The binder covers a largely helical, acidic patch of a bacterial adenosylmethionine decarboxylase, with some exposed leucines and a few basic side chains. All structures and effects described here come from computation, and none from experiment.

Target sequence: MGVKKPEFGFGVHLMMDGYGCHRDLLEDIGLIYNFLDEYPAAMDMTKIMPPYVFRYNGAVPEDWGISGFVLIAESHISIHTFPEKLYLSVDIFSCKPFDVDKAVEAIRDQFQIKKYEMNVLDRGQEFPNTLSASAQVVRMDRSLRQRTR

Starting antibody Fv, the initial lead: VH: DVQLQESGPSLVKPSQTLSLTCSVTGDSIAKHPYSWIRKFPGNRLEYMGYVLTNGKTGYNPSLKSRISITRDTSKNQYYLDLNSVTTEDTATYYCANFNGWYWGQGTLVTVSA VL: DIVLTQSPATLSVTPGNSVSLSCRASQSVDDFLHWYQQKSHESPRLLIKAATKLFSGIPSRFSGSGSGTDFTLSINSVETEDFGMYFCQQNYDEPWTFGGGTKLEIK

Computed backbone of the complex, before any changes:
């Protein structure tokens, strides 16, 4: 799509918390690895590393789970599970536009999430997408410093 | 595209073990979970069970003492074994992916003396 | 077990007309309700997932609605290729179950 790039703004951060997930899916390290390995391509995004996925153990016996992340050219995807609590959290942060509703749907399908909450934030609102926009940010910053000093 | 194909005997005697194979192409069974479903005469469908990527299984409680789902990832095949069959196990057996997005063609298995 | 009751058992329709098929769950399944089509001598085909989401490659004349216990599959302007069996399925609680089906046939 030949959409004109906006002058400012870095990207969208999707934060999702899932409840009542299928326990066996939340403890499956291979399943989580494969999701992180395959899903960036489904969003037309490029991995810059293989996923790193590992089991962690918390301070109490029931606070263990699987943690993983993958870096993409556009930023990252991360996931944390607590199988004993049927809970997971997922972060997708990307400077490349993506369909948030489709992402939530894919994550729900992957882990059979019965209830979820989500937050979507526009991040880096002053991030300059061109060099000319970068010069504007610098000028504004210097003007603000002069007024506050 | 993912394709699934069931194979195995079409006739099984009562008290024997019904054994079926699902051959998968276009996806790796080591990476994604798969399942077995059957359809009885009279259009009643029953979800039988699944096998996850780590090899863990989940079975319908009505079948738990008789059912076994296993895999051979090197052949990209997974299997259904149903022990001690009766005529009530006569059905068309389908393999499908875990979410039910892709199904095999189904194979009719008749349990008869 | 969650029982899914589909009605009517048989629905006769002239091609070009619109129809609605009902699925009622014995307890809430939230939106974990899926619709399948099965034509003669074919395997089931997913039409609608999560009560309302049209599956990839399925014609837009199919739509789903409802949540909790009452669900509807709608077919706008039925085509001759749409005749066959329709099943609802829940994966909210194990064991996962199917409805008894609705047969859609030519009037």
């Amino acid at each position: 799509m030949g959409v004109k790039k906006p002058e400012f703004g870095f990207g969208v951060h999707l934060m999702m918390d899932g409840y009542g997930c299928h326990r066996d899916l939340l403890e499956d390290i291979g399943l989580i690895y494969n999701f992180l390995d395959e899903y960036p391509a489904a969003m037309d995004m490029t991995k810059i590393m293989p996923p790193y996925v590992f089991r962690y153990n918390g301070a109490v016996p029931e606070d263990w789970g699987i943690s993983g992340f993958v870096l993409i050219a556009e930023s990252h995807i991360s996931i944390h599970t607590f199988p004993e609590k049927l809970y997971l959290s997922v972060d997708i942060f990307s400077c490349k536009p993506f369909d948030v509703d489709k992402a939530v749907e894919a994550i729900r399908d992957q882990f059979q999430i019965k209830k979820y909450e989500m937050n979507v934030l526009d991040r880096g609102q002053e991030f300059p997408n061109t060099l000319s926009a970068s010069a504007q940010v610098v000028r504004m910053d210097r003007s603000l410093r002069q007024r506050t000093r | 595209d993912v394709q699934l194909q069931e194979s195995g005997p079409s006739l099984v005697k009562p008290s024997q073990t019904l054994s079926l194979t699902c051959s998968v192409t276009g996806d790796s069974i080591a990476k994604h979970p798969y399942s077995w479903i059957r359809k009885f005469p009279g259009n009643r469908l029953e979800y039988m069970g699944y096998v996850l990527t780590n090899g863990k299984t989940g079975y319908n409680p009505s079948l738990k003492s008789r059912i076994s789902i296993t895999r051979d990832t090197s052949k990209n095949q997974y299997y259904l074994d149903l022990n001690s069959v009766t005529t009530e196990d006569t059905a068309t057996y389908y393999c499908a992916n875990f979410n039910g997005w892709y199904w095999g063609q189904g194979t009719l298995v008749t349990v008869s003396a | 077990d969650i029982v899914l009751t589909q009605s009517p058992a048989t629905l006769s329709v002239t091609p070009g007309n619109s129809v609605s098929l009902s699925c009622r769950a014995s307890q809430s399944v939230d939106d974990f309700l899926h619709w399948y089509q099965q034509k003669s001598h074919e395997s089931p085909r997913l039409l609608i997932k999560a009560a309302t989401k049209l599956f990839s490659g399925i014609p837009s004349r199919f739509s789903g609605s409802g949540s909790g216990t009452d669900f509807t599959l709608s077919i706008n302007s039925v085509e001759t290729e749409d005749f066959g069996m329709y099943f609802c399925q829940q994966n909210y609680d194990e064991p996962w179950t199917f409805g008894g089906g609705t047969k859609l046939e030519i009037k």

Numbering runs sequentially along each chain and follows no antibody scheme.

The first mutant is light-chain p.Tyr92Asp in CDR-L3, where the tyrosine rests against target Lys114 and hydrogen-bonds to it through the backbone. Predicted affinity decreases. Aspartate keeps the backbone bond but loses the packing and forms no salt bridge, suggesting that the ring serves better here than an opposite charge.

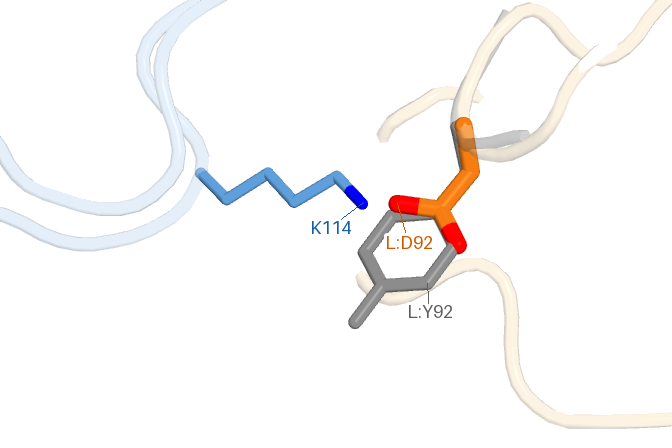
Light-chain p.Tyr92Asp beside target Lys114, with the old side chain gray, the new one orange and the target blue. Throughout, dashed lines are the polar contacts of just the one model drawn; the discussion ignores those that don't recur across predictions.

Next come heavy-chain p.Ala30Gly and p.Asn99Arg with light-chain p.Asp30Met. The original residues only graze the target, at Asn34, Asp109/Gln112 and Lys114 respectively. Predicted binding is essentially unchanged, so the lead stays. The methionine packs against Lys114, but the arginine finds no salt bridge, and packing on target Asp109 and Glu105 is lost elsewhere, perhaps cancelling any gain.

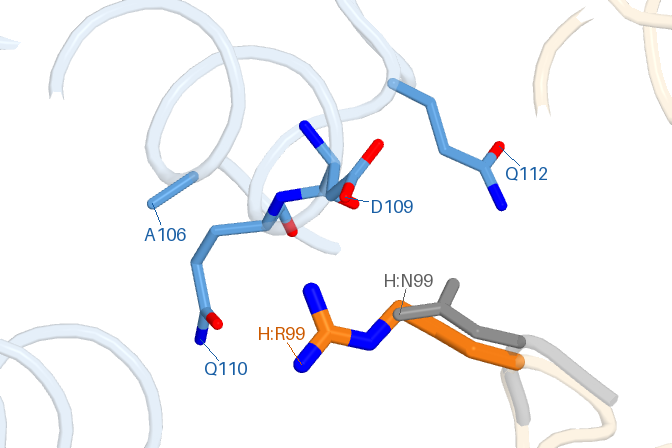
Heavy-chain p.Asn99Arg with target Ala106, Asp109, Gln110 and Gln112.

Light-chain p.Asp30Glu, p.Phe32Leu and p.Trp96Leu arrive together. Asp30 skims target Lys114, Phe32 lies across target Gln112, Ile113 and Lys114, and Trp96 leans on Gln112. The calculation has no real preference, and the lead is kept. Of these contacts, the leucines retain only Leu32 against Lys114. New hydrogen bonds to Gln112 from heavy-chain Asn99 and light-chain Asn91 may compensate.

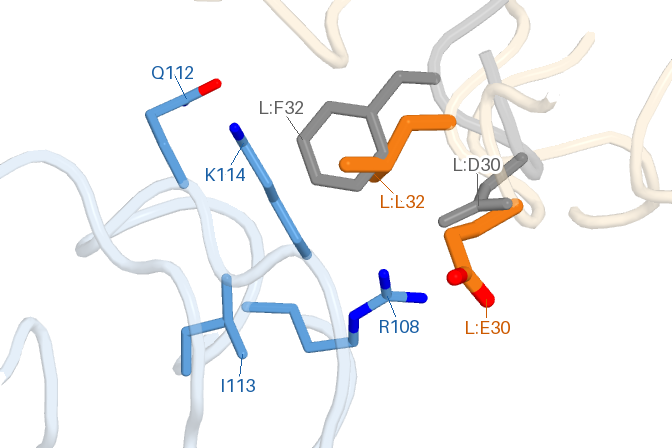
Light-chain p.Phe32Leu and p.Asp30Glu with target Arg108, Gln112, Ile113 and Lys114.

Another mutant combines heavy-chain p.Ala30Thr, p.Pro33Met and p.Tyr50Phe with light-chain p.Glu94Asp. Ala30 and Pro33 brush target Asn34 and Leu31, while Tyr50 and Glu94 hydrogen-bond to target His22. It underperforms badly in silico. No reliable binding mode emerges, so disruption around His22 is only a guess at the cause.

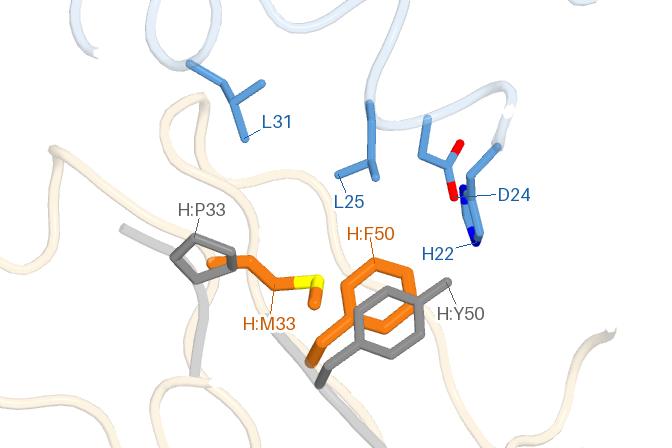
Heavy-chain p.Tyr50Phe and p.Pro33Met with target His22, Asp24, Leu25 and Leu31.

Heavy-chain p.Ala30Ser alone alters a CDR-H1 residue that just reaches target Asn34. Predicted affinity holds about level, and the lead remains. Serine is equally peripheral, apparently with no partner for its hydroxyl.

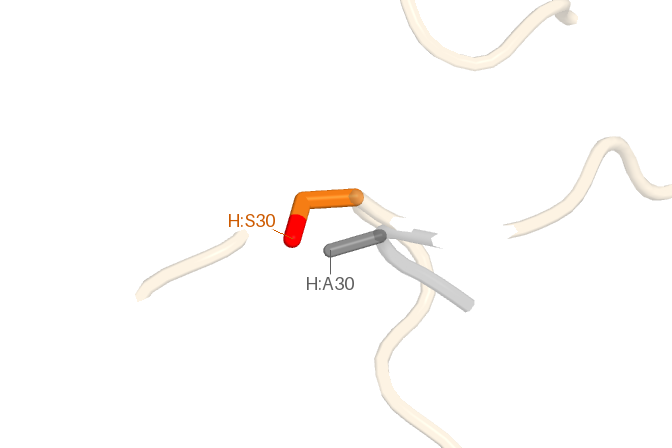
Heavy-chain p.Ala30Ser, with no target residue near enough to draw.

Heavy-chain p.His32Asn and p.Trp101Lys are paired with light-chain p.Trp96Tyr. His32 hydrogen-bonds to target Glu38, and the tryptophans pack against target Asp109 and Gln112 respectively. The set is predicted to destabilize the complex. Asn32 bonds to target Asn34 instead and Tyr96 bonds to Gln112, but Lys101 makes no lasting contact, and light-chain Lys49 loses its salt bridge to target Glu105. A weaker hold on these acids is a plausible cause.

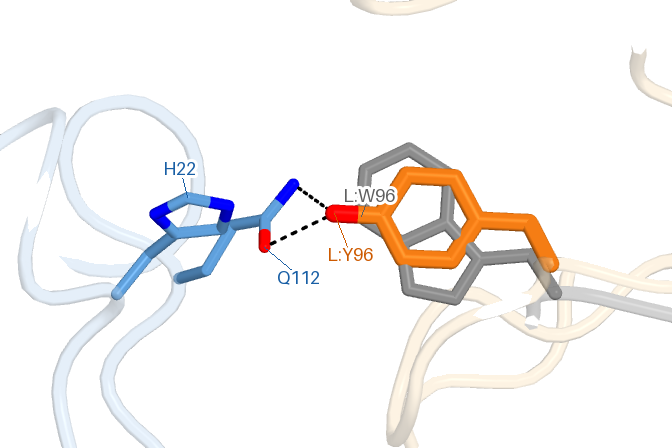
Light-chain p.Trp96Tyr with target His22 and Gln112.

Now take heavy-chain p.Lys31Arg, p.Tyr50Phe and p.Asn99Ile with light-chain p.Tyr92Asn. In the current lead, Lys31 packs and backbone-bonds to target Asn34, Tyr50 bonds to target His22, Asn99 skirts target Asp109 and Gln112, and Tyr92 holds target Lys114. The calculation disfavors this mutant. Arg31 gains salt bridges to target Asp37 and Glu38, and Ile99 packs on Gln112. However, Phe50 packs without bonding to His22 and Asn92 gives up the Lys114 packing, losses that may outweigh the gains.

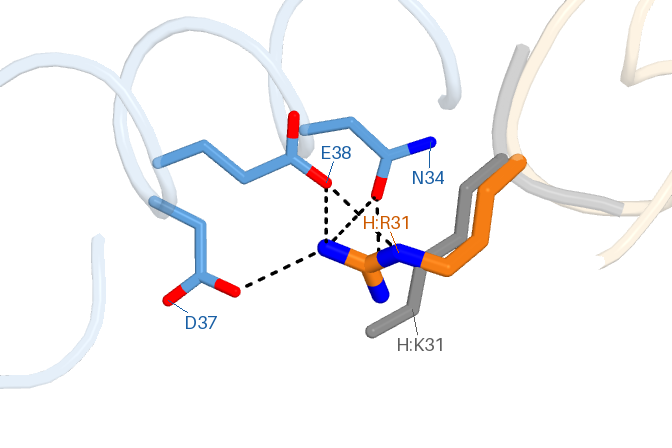
Heavy-chain p.Lys31Arg with target Asn34, Asp37 and Glu38.

Heavy-chain p.Tyr50Leu, p.Thr53Asn and p.Asn99Gly come with light-chain p.Asp93Trp. Tyr50 bonds to target His22, Thr53 to target Asp28 and the Leu31 backbone, Asn99 is marginal, and Asp93 pairs with target Lys114. Predicted affinity decreases sharply. The complex cannot be modelled with confidence; changing several polar anchors at once may be responsible.

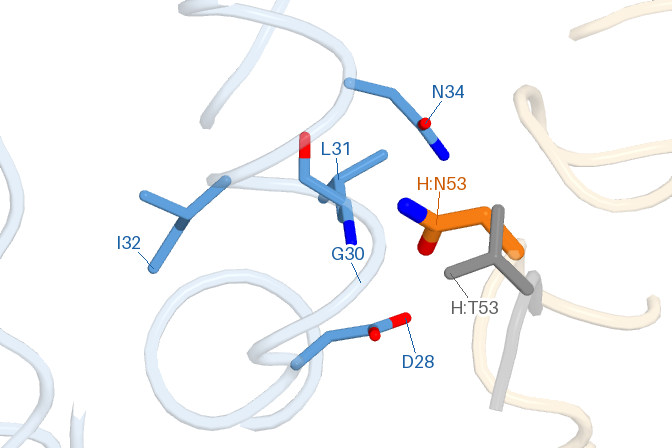
Heavy-chain p.Thr53Asn, overlaid on the lead's pose, with target Asp28, Gly30, Leu31, Ile32 and Asn34.

Heavy-chain p.Ile29Arg replaces a CDR-H1 residue with no consistent target contact. It outperforms the lead in silico and takes its place. The arginine only just reaches target Glu38, while packing on target Asn34 passes from heavy-chain Lys31 to His32. Positive charge near an acidic helix probably helps, though the contacts alone explain little.

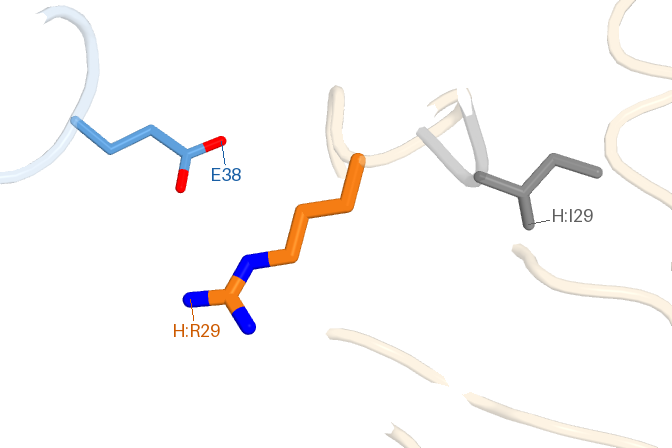
Heavy-chain p.Ile29Arg near target Glu38, with the previous binder overlaid on the new pose.

On this background come heavy-chain p.Leu52Lys, p.Thr53Leu, p.Lys56Tyr and p.Asn99Arg. Leu52 sits on target Asp24 and Leu25, Thr53 bonds to target Asp28 and Leu31, Lys56 pairs with Asp24, and Asn99 grazes target Asp109. The mutant is strongly disfavored by the calculation. Its placement is too uncertain to read contacts from, but removing both the threonine hydroxyl and the Lys56 charge could undo the CDR-H2 grip.

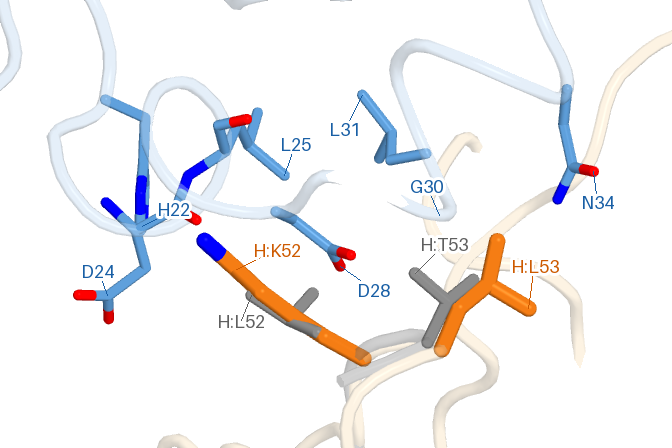
Heavy-chain p.Leu52Lys and p.Thr53Leu, overlaid on the lead's pose, with target residues including Asp24, Leu25, Asp28 and Leu31.

Heavy-chain p.His32Arg and p.Leu52Thr are joined by light-chain p.Glu94Asp and p.Trp96Tyr. His32 touches target Asn34 and bonds to target Glu38, Leu52 covers target Asp24 and Leu25, Glu94 bonds to target His22, and Trp96 rests on target Gln112. Together they are predicted to boost binding, and this becomes the current lead. Arg32 forms a salt bridge with Glu38, and Tyr96 hydrogen-bonds to Gln112. Thr52 and Asp94 recede, while heavy-chain Tyr50 packs on His22 and Asp24 and moves its hydrogen bond to Asp24. Better polar pairing is the likely reason, though no mutation can be credited alone, and both light-chain changes also appear in mutants that fare worse.

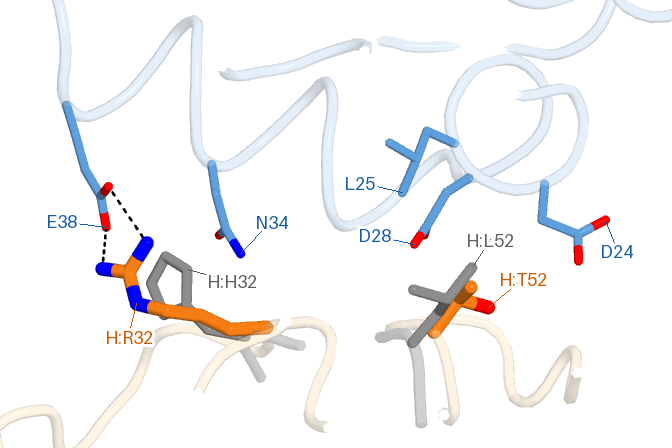
Heavy-chain p.His32Arg and p.Leu52Thr with target Asp24, Leu25, Asp28, Asn34 and Glu38.

Heavy-chain p.Ala30Ser, p.Pro33Val and p.Tyr34Leu all fall in CDR-H1. Ala30 brushes target Asn34 and Glu38, Pro33 packs on target Leu31, and Tyr34 has no stable contact. Predicted affinity increases, and all three are carried forward. Val33 packs against target Leu25, while Ser30 and Leu34 stay off the target. Heavy-chain Arg29 now lies along target Asn34 and Asp37 and forms a salt bridge with the latter. A reshaped loop may position it better, and since the serine was neutral earlier, the other two are likelier contributors.

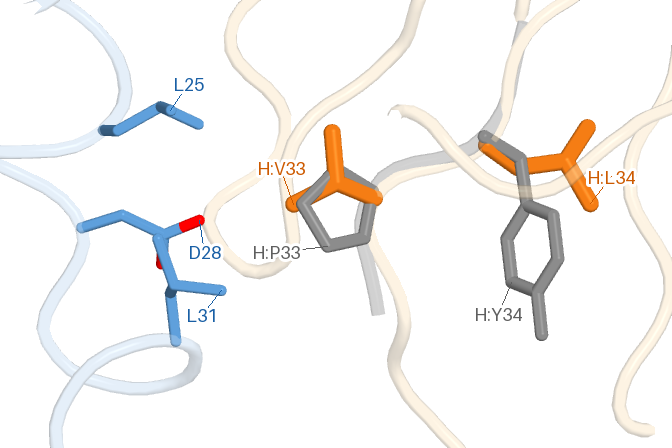
Heavy-chain p.Pro33Val and p.Tyr34Leu with target Leu25, Asp28 and Leu31.

Light-chain p.Tyr92Leu changes the tyrosine that packs and backbone-bonds to target Lys114. It is predicted to diminish binding. Leucine keeps the packing but loses the bond, and some heavy-chain packing goes too. Together with the aspartate and asparagine results, this suggests that tyrosine helps by supporting both interactions.

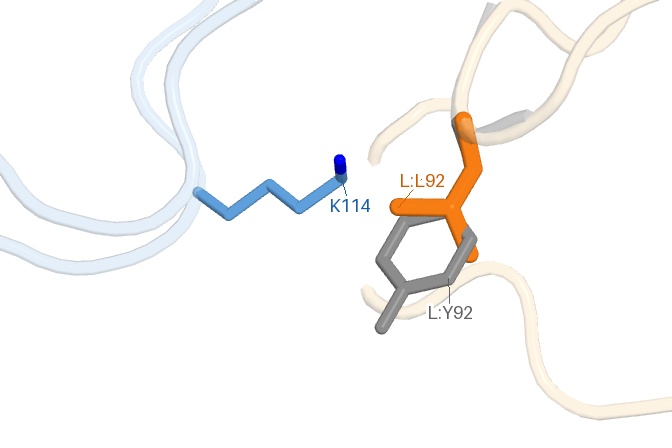
Light-chain p.Tyr92Leu beside target Lys114.

Heavy-chain p.Tyr50Ile replaces a CDR-H2 residue that now both packs against and hydrogen-bonds to target His22 and Asp24. This mutant underperforms in silico. Isoleucine makes no persistent contact, and packing on target Leu25, Leu31 and Gln112 is lost elsewhere. The site seems to need both the ring's reach and its hydroxyl.

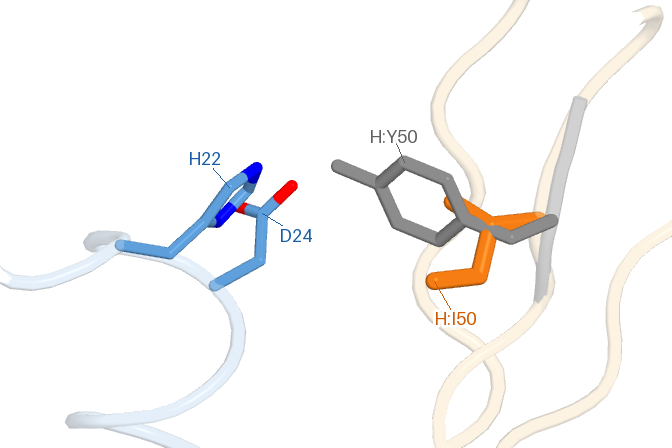
Heavy-chain p.Tyr50Ile with target His22 and Asp24.

Heavy-chain p.Lys31Asp and p.Asn54Tyr are combined with light-chain p.Asp30Tyr and p.Tyr96Phe. Lys31 backbone-bonds to target Asn34, Asn54 rests on target Asp28, Asp30 skims target Lys114, and Tyr96 bonds to target Gln112. The calculation disfavors the combination. Asp31 adds a bond to Asn34, Tyr54 bonds to target Asp24 and Glu27, and Tyr30 stays clear. Phe96 loses the Gln112 bond, though, and heavy-chain Thr53 lets go of the target Gly30 and Leu31 backbone. Those losses, or extra negative charge near the acidic helix, could explain the result.

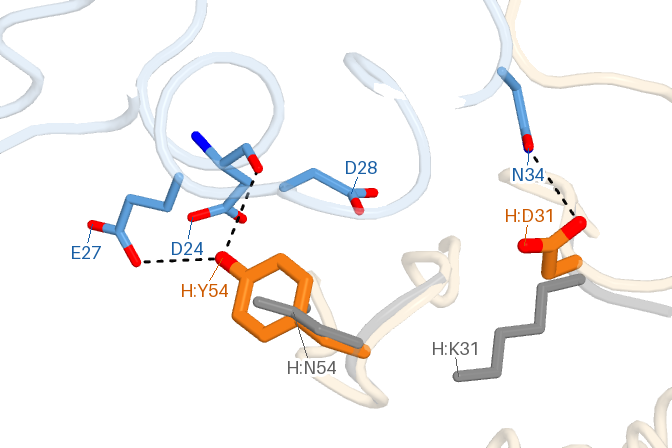
Heavy-chain p.Asn54Tyr and p.Lys31Asp with target Asp24, Glu27, Asp28 and Asn34.

The best design overall carries heavy-chain p.Ile29Arg, p.Ala30Ser, p.His32Arg, p.Pro33Val, p.Tyr34Leu and p.Leu52Thr, plus light-chain p.Glu94Asp and p.Trp96Tyr. It far outperforms the start in silico, with a confidently modelled interface.

Final sequence: VH: DVQLQESGPSLVKPSQTLSLTCSVTGDSRSKRVLSWIRKFPGNRLEYMGYVTTNGKTGYNPSLKSRISITRDTSKNQYYLDLNSVTTEDTATYYCANFNGWYWGQGTLVTVSA VL: DIVLTQSPATLSVTPGNSVSLSCRASQSVDDFLHWYQQKSHESPRLLIKAATKLFSGIPSRFSGSGSGTDFTLSINSVETEDFGMYFCQQNYDDPYTFGGGTKLEIK

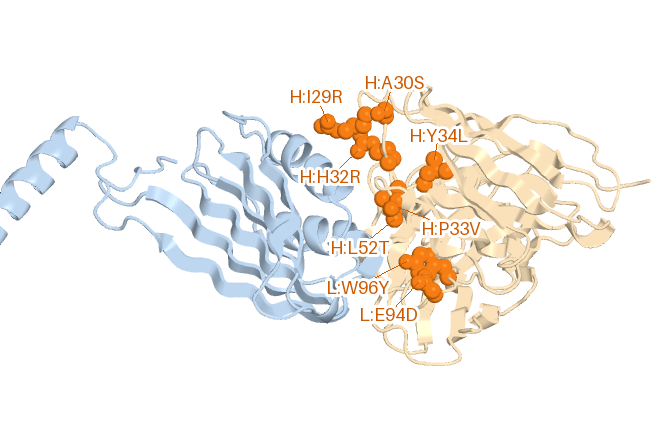
The final complex, with the target pale blue, the binder pale orange and side chains that differ from the start as orange spheres.

For this target, the predictions favor positive charges placed where they can reach its acids: heavy-chain Arg29 and Arg32 at Asp37 and Glu38, heavy-chain Lys56 at Asp24 and Glu27, and light-chain Lys49 at Glu105 and Asp109. They favor tyrosines at heavy-chain 50 for target His22 and Asp24, and at light-chain 92 for target Lys114. The best model also has a hydrogen-bonding light-chain Tyr96 at target Gln112, a small hydroxyl-bearing heavy-chain Thr53 at target Asp28, Gly30 and Leu31, and hydrophobic heavy-chain Val33 and Phe98 over target Leu25.

The calculations argue against replacing heavy-chain Tyr50 or light-chain Tyr92 and, less directly, against disturbing heavy-chain Thr53 or Trp101. Charge alone is not enough: basic residues at heavy-chain 99 and 101 form no modelled salt bridge, and new contacts at the rim bring no predicted gain when established anchors are lost.